Client: What is the target, and where is its binding site?

Consultant: It is a DUF6916 domain-containing protein from Acaryochloris, possibly a single domain of it. The site spans a face of beta strands and the adjoining loops.

Client: Here is the target sequence: MRLAELTQSQFSDYLGDAFRIEGELEACLNLQLIEATHLSSGRHTKSNGQRPEPFALVFQGPQTSPLDQATYQLQHEHLGELPVFLVPIDQDEEGVYYEAIFN

And here is the starting binder, a 74-residue helical minibinder: MKSFDENLEEMAKIIRKGLKGDPDFQLSDIPALQEKIIGPRLKAMKDTKEKKEYSRSFIEAENKIIDETLDELN

Computed backbone of the complex, before any changes:
Amino acid sequence: MRLAELTQSQFSDYLGDAFRIEGELEACLNLQLIEATHLSSGRHTKSNGQRPEPFALVFQGPQTSPLDQATYQLQHEHLGELPVFLVPIDQDEEGVYYEAIFN
Amino acid sequence: MKSFDENLEEMAKIIRKGLKGDPDFQLSDIPALQEKIIGPRLKAMKDTKEKKEYSRSFIEAENKIIDETLDELN
Repeated sequence: MRLAELTQSQFSDYLGDAFRIEGELEACLNLQLIEATHLSSGRHTKSNGQRPEPFALVFQGPQTSPLDQATYQLQHEHLGELPVFLVPIDQDEEGVYYEAIFN
Repeated sequence: MKSFDENLEEMAKIIRKGLKGDPDFQLSDIPALQEKIIGPRLKAMKDTKEKKEYSRSFIEAENKIIDETLDELN
């Protein structure tokens, strides 16, 4: 699945699912998708193709293995491998929360 | 440290050049570019709500540049 073809509705079907980060130094680390939200677009339409509307995802990860801000390759059983720039936006007793925005 | 507008201008130049002049450039290249261009500014922010606002504002502006550039290619 290409990033340009991803839509919010594809991710909303997988709310609650684990997305894996694979790295040799860190065993598979699971992030749980807890939010997928449409963002407003000022997109106007011409005769060219129309890109999907932008959206934001929120992932929850373990407090014990907080991720630095970086681009990670996330793996999902149905969506495959996706390069995702994760930005830590919050944390609490249950985890660390990361936002990813898809254009 | 670069300002929001300086980071956006740098991103805009890369996007326009890539979309207009490099048939191998893909929108899937953008996450790594975002990390490189706005990552330092985001890491310098200590307020996580400020990070979220910065990120969303930048991506919104970036999307406008992408859409305008694609429209110009038609």

How are the substitutions in it judged?

Consultant: Each trial is compared with the working design, the best so far. All structures and effects on binding are computed, not measured.

Client: The first trial has leucine in place of Ile30, isoleucine in place of Glu35 and glutamate in place of Asp71. Where does it land?

Consultant: Far below the starting design, by prediction, with no reliable placement on the target. The binder's Glu35, in helix 2, hydrogen-bonds to the side chain and backbone of target Thr71, which isoleucine cannot do. The other two positions only graze the target, so Glu35 is the main suspect.

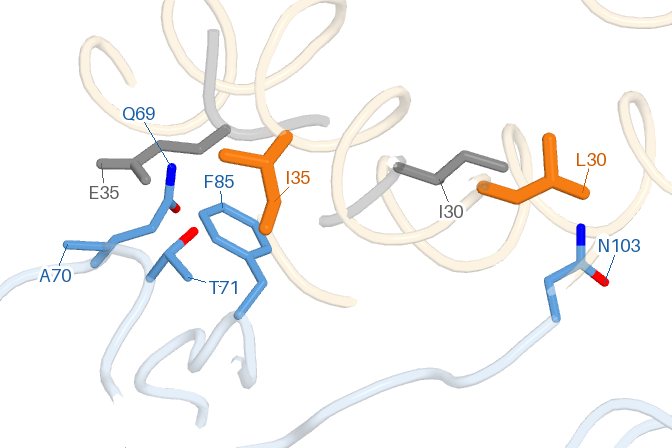
Isoleucine in place of Glu35 and leucine in place of Ile30 near target Thr71, Phe85 and Asn103, with old side chains gray, new ones orange and target residues blue. These views use one predicted model apiece and draw its polar contacts as dashes; a bond that most other predictions lack is treated as absent in the text.

Client: With alanine in place of Ile38 and glutamate in place of Ile59, which binds more tightly, variant or working design?

Consultant: The working design, in the prediction; the variant's position is uncertain. Ile38 has no steady target contact, but Ile59, in helix 3, rests on target Ile101. A charge against that hydrophobic side chain may be costly.

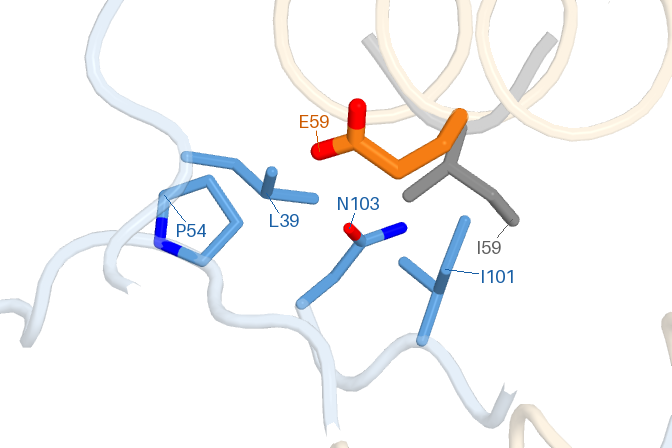
Glutamate in place of Ile59, with target Pro54, Ile101 and Asn103.

Client: Does asparagine in place of Leu42 improve or worsen binding?

Consultant: It is predicted to worsen it, leaving no dependable pose. Leu42, in helix 2, lies against target Gln69 and Phe85, and polar asparagine probably covers the aromatic ring poorly.

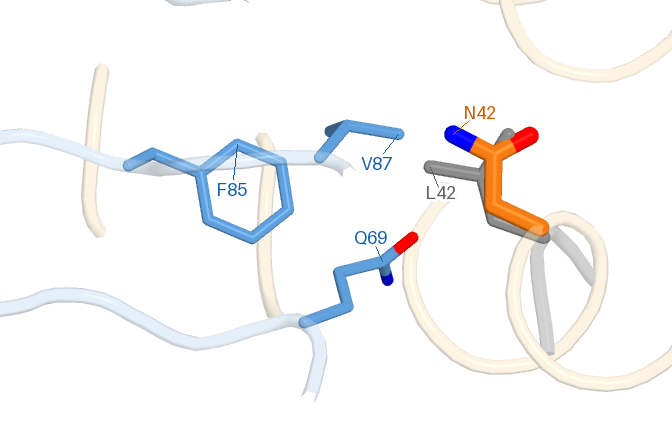
Asparagine in place of Leu42, with target Gln69, Phe85 and Val87.

Client: Where does leucine in place of both Gly39 and Asn63 land?

Consultant: Below the working design, as modelled, and without a clear placement. Gly39's backbone hydrogen-bonds to target Gln69, an approach that leucine might crowd. Asn63 hydrogen-bonds to target Arg51 and Asn103, which leucine's side chain cannot do. Either could matter.

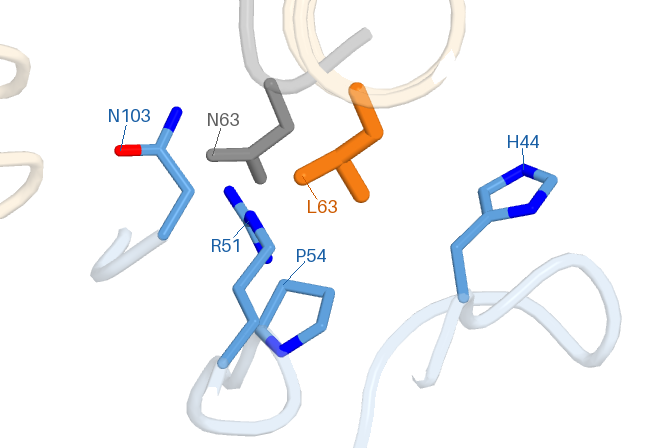
Leucine in place of Asn63, with target Arg51, Pro54 and Asn103.

Client: Compare leucine in place of both Glu35 and Asp71 with the working design. Which binds more tightly?

Consultant: The working design, by a wide predicted margin, and the variant's pose is unresolved. Again the binder gives up its hydrogen-bonding partner for target Thr71, though the accompanying substitution clouds the attribution.

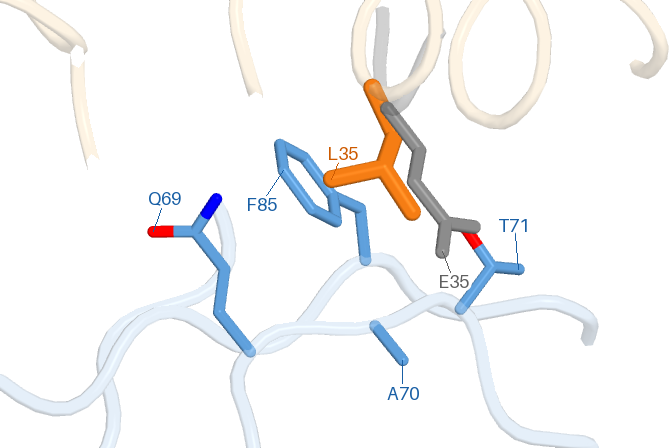
Leucine in place of Glu35, laid onto the earlier design's pose near target Thr71 and Phe85.

Client: Do arginine in place of both Lys52 and Ser55, and asparagine in place of Asp67, help or hurt?

Consultant: They are predicted to hurt greatly, with no trustworthy pose. All sit in helix 3. Lys52 touches target Ile89 and Glu99, Ser55 just brushes target Ile101, and Asp67 forms salt bridges with target Arg43 and Arg51. Losing those bridges, or bringing a bulky charge near that isoleucine, could be responsible.

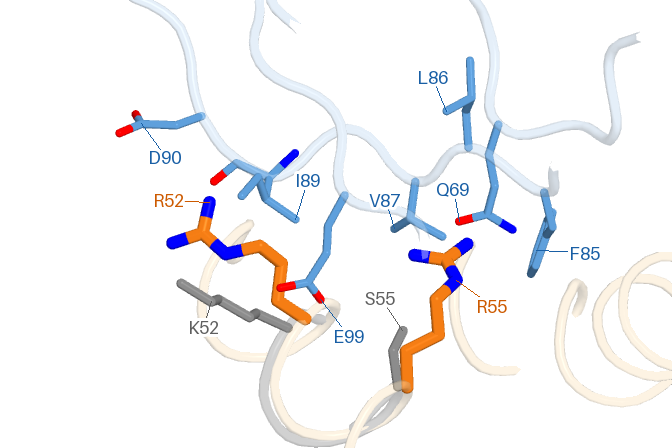
Arginine in place of Lys52 and Ser55, laid onto the earlier design's pose near target Val87, Ile89 and Glu99.

Client: Where does methionine in place of Glu35 land?

Consultant: Far below, in the prediction, with no settled placement. This isolates the position. Methionine could offer hydrophobic contact to target Ala70 and Phe85, but that apparently cannot replace the hydrogen bonds to target Thr71.

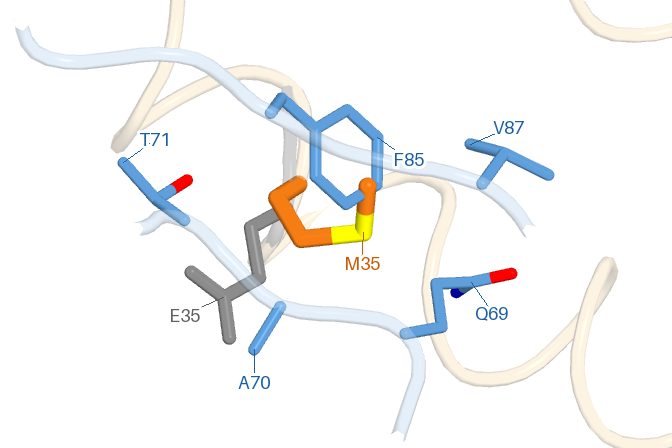
Methionine in place of Glu35, laid onto the earlier design's pose near target Ala70, Thr71 and Phe85.

Client: With aspartate in place of Arg56, which binds more tightly?

Consultant: The working design is expected to, by far; the variant cannot be placed reliably. Arg56, in helix 3, touches target Leu39 and Ile101 and forms a salt bridge with target Glu99. Aspartate probably turns that attraction into repulsion.

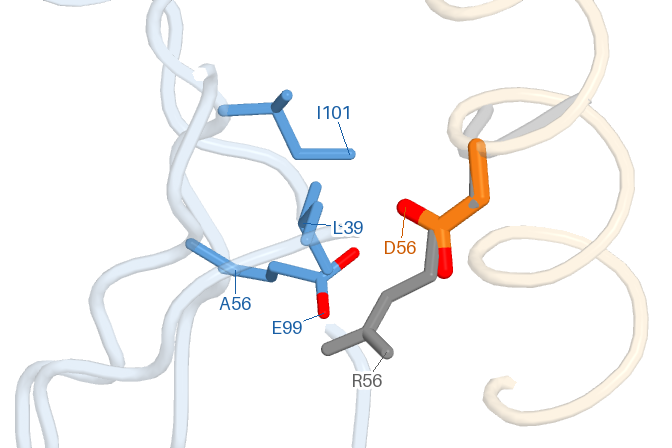
Aspartate in place of Arg56, laid onto the earlier design's pose near target Leu39, Glu99 and Ile101.

Client: Does lysine in place of Glu35 improve or worsen binding?

Consultant: It worsens predicted binding sharply, leaving the pose uncertain. Lysine is long and polar but cannot accept hydrogen bonds, which suggests that target Thr71 needs an acceptor.

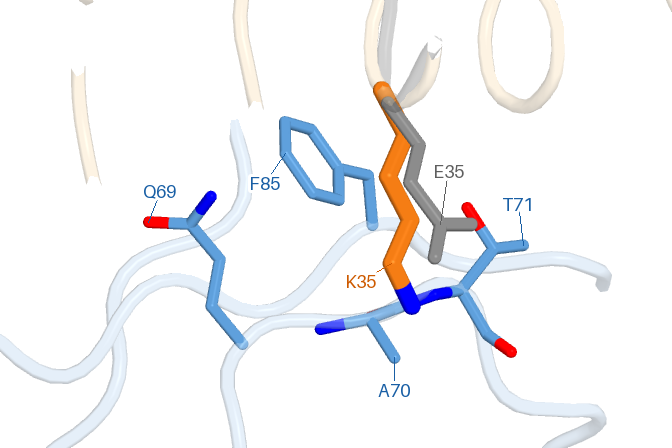
Lysine in place of Glu35, laid onto the earlier design's pose near target Ala70, Thr71 and Phe85.

Client: Where does leucine in place of Ser55 land?

Consultant: Far above, by prediction, and it becomes the working design. Where serine hardly reached the target, leucine nestles against target Val87, Glu99 and Ile101, probably filling a gap over the strands. The binder's Pro31 also trades contact with target Leu3 for target Pro83 and Val84.

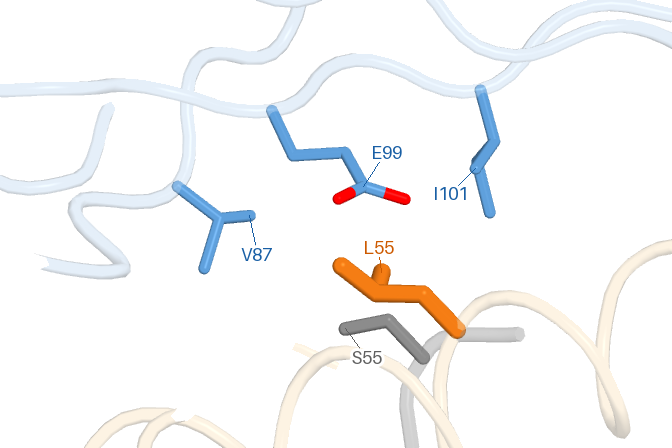
Leucine in place of Ser55, with target Val87, Glu99 and Ile101.

Client: With serine in place of Ile59 and glutamine in place of Asn74, which binds more tightly?

Consultant: The working design, as modelled. Ile59 covers target Pro54, Ile101, Phe102 and Asn103. Serine hydrogen-bonds to that asparagine but loses the proline and phenylalanine, and the binder's Leu55 loses target Ile101. Position 74 is peripheral, so lost packing is the likelier cause.

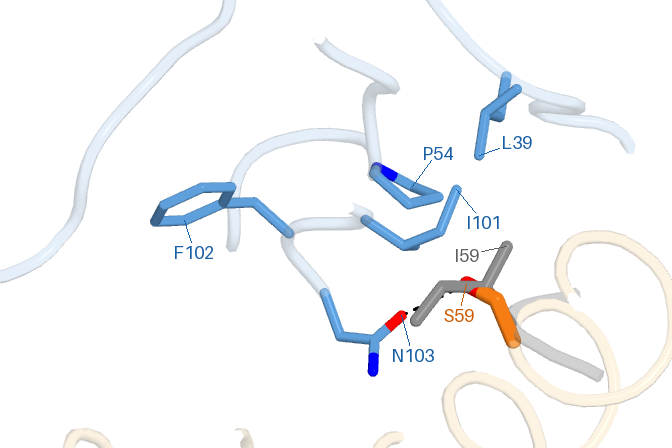
Serine in place of Ile59, with target Pro54, Ile101, Phe102 and Asn103.

Client: Do tyrosine in place of Gln26 and alanine in place of Lys52 help or hurt?

Consultant: They hurt considerably, in the prediction. Alanine still touches target Ile89 but loses the salt bridge to target Glu99, a plausible cause. The tyrosine, in a loop, only skims target Arg2, though the binder's Pro31 also loses contacts.

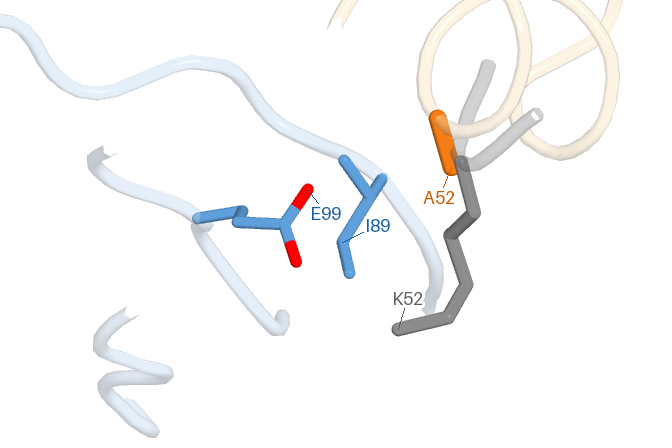
Alanine in place of Lys52, with target Ile89 and Glu99.

Client: Where do alanine in place of both Gln26 and Glu60, and valine in place of Lys51, land?

Consultant: Far below, as computed. The binder's Lys51 hydrogen-bonds to the backbone of target Pro88 and leans on target Ile89; valine scarcely reaches either. The salt bridge from binder Lys52 also disappears. These losses may explain it, since the other two positions had little or no contact.

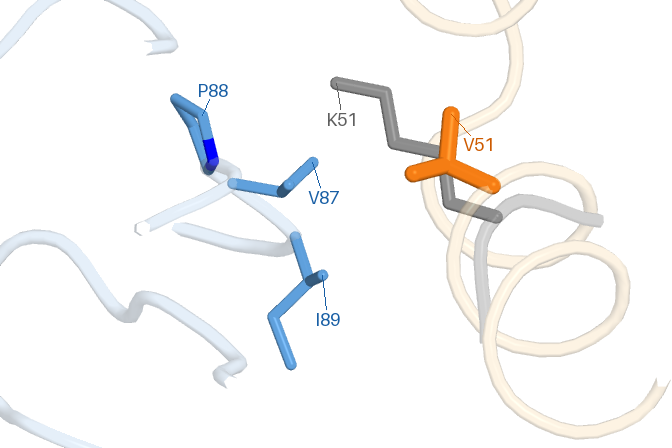
Valine in place of Lys51, with target Val87, Pro88 and Ile89.

Client: Take tyrosine in place of Gln34, histidine in place of Arg56 and aspartate in place of Asn63. Which binds more tightly?

Consultant: The variant is predicted to, so all three carry forward. Tyrosine keeps glutamine's contact with target Phe85 and adds target Ile101. Histidine exchanges the salt bridge to target Glu99 for a hydrogen bond. Aspartate gains salt bridges with target Arg43 and Arg51, suiting that positive loop. None can take sole credit.

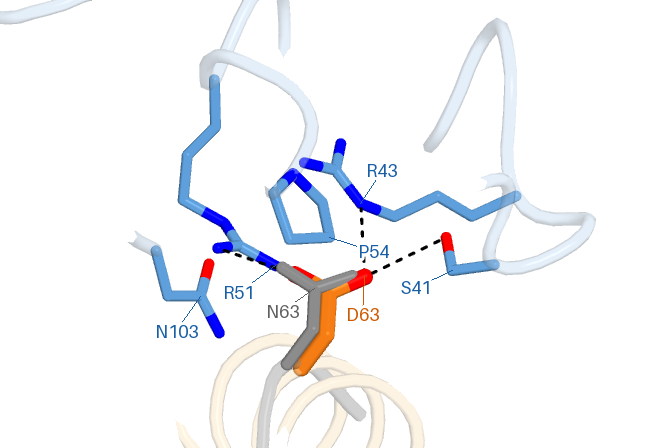
Aspartate in place of Asn63, with target Arg43, Arg51 and Pro54.

Client: Do glutamine in place of Tyr34, lysine in place of Glu35 and asparagine in place of Asp63 improve or worsen binding?

Consultant: They worsen it greatly, by prediction, and no credible pose emerges. The two reversions remove the tyrosine ring and the charge facing the target's arginines, but lysine at binder position 35 was already very damaging alone and may suffice.

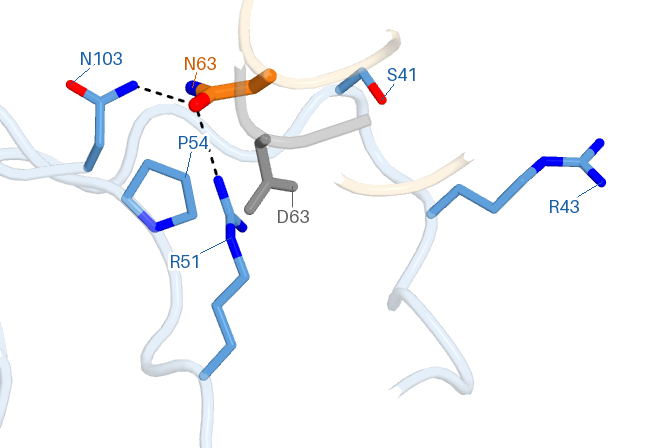
Asparagine in place of Asp63, with target Arg43, Arg51 and Pro54.

Client: Where do glutamate in place of Lys43 and valine in place of Ile59 land?

Consultant: On par, as modelled, so the working design stays. Binder position 43 touches target Gln69 with either charge. Valine loses target Phe102 but retains target Pro54, Ile101 and Asn103, apparently enough packing.

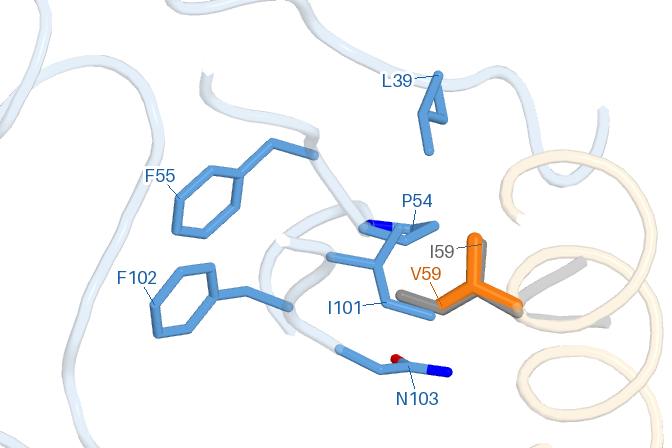
Valine in place of Ile59, with target Pro54, Ile101, Phe102 and Asn103.

Client: With glutamate in place of Lys43 and leucine in place of Glu60, which binds more tightly?

Consultant: The working design, in the prediction. Glutamate keeps touching target Gln69, while position 60 shifts from target Ser41 to Leu39. Those contacts do not explain the decline, though the binder's Pro31 loses its hold on target Thr71, Pro83 and Val84.

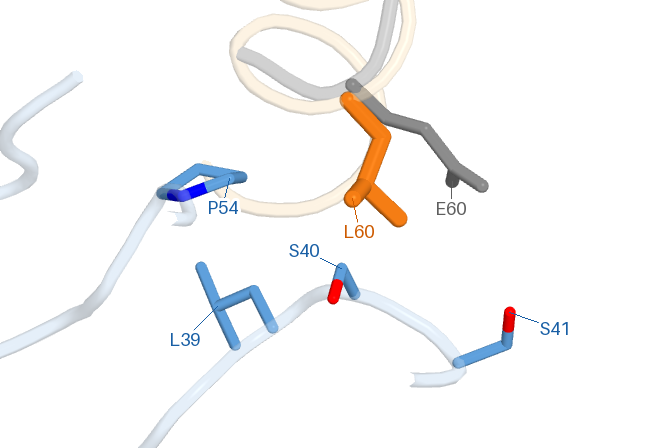
Leucine in place of Glu60, with target Leu39, Ser40 and Ser41.

Client: Do arginine in place of Lys52 and leucine in place of Glu60 help or hurt?

Consultant: They are predicted to help, and both are kept. Arginine retains contact with target Ile89 and forms salt bridges with both target Glu99 and the target's own Glu35, where lysine bridged only to Glu99. Leucine lies against target Leu39 and Ser40. Each also appeared in a poorer combination, so neither is shown to help alone.

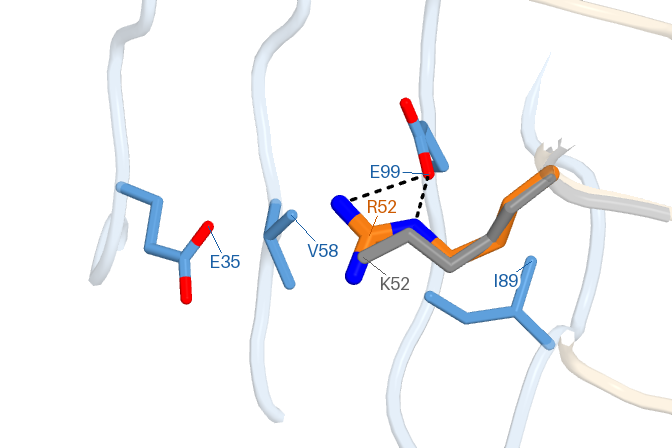
Arginine in place of Lys52, with target Glu35, Ile89 and Glu99.

Client: Which design is best overall?

Consultant: That one, carrying Tyr34, Arg52, Leu55, His56, Leu60 and Asp63. Its modelled interface is confident, and it is predicted to bind far better than the start: MKSFDENLEEMAKIIRKGLKGDPDFQLSDIPALYEKIIGPRLKAMKDTKEKREYLHSFILAEDKIIDETLDELN

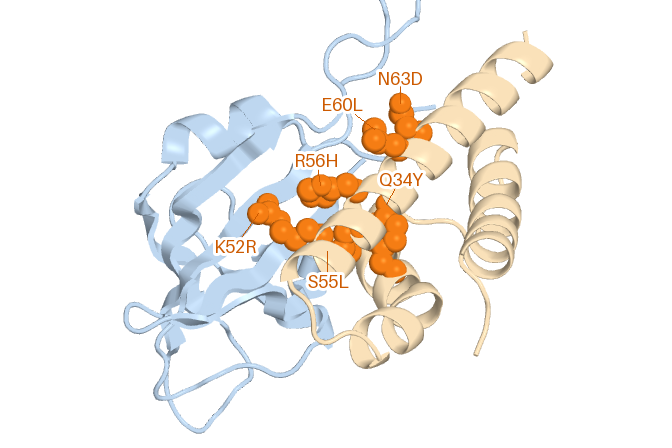
The whole final complex, target pale blue and binder pale orange, with side chains that differ from the start as orange spheres.

Client: What does this target want from a binder?

Consultant: The predictions favor hydrophobic coverage of the strands, flanked by matched polar partners. On the binder, that means leucine at 55, the only gain isolated to one substitution, leucine at 42 and isoleucine or valine at 59, with tyrosine at 34 a plausible addition. Glutamate at 35 appears essential for bonding to target Thr71.

With less certainty, they favor lysine at binder position 51 for the target's backbone, a positive residue at 52 and a hydrogen-bond donor at 56 for target Glu99, and aspartates at 63 and 67 for target Arg43 and Arg51. They disfavor hydrophobic residues or lysine at binder position 35, aspartate at 56, polar replacements at 42 or 59, and probably short side chains at 51 and 52.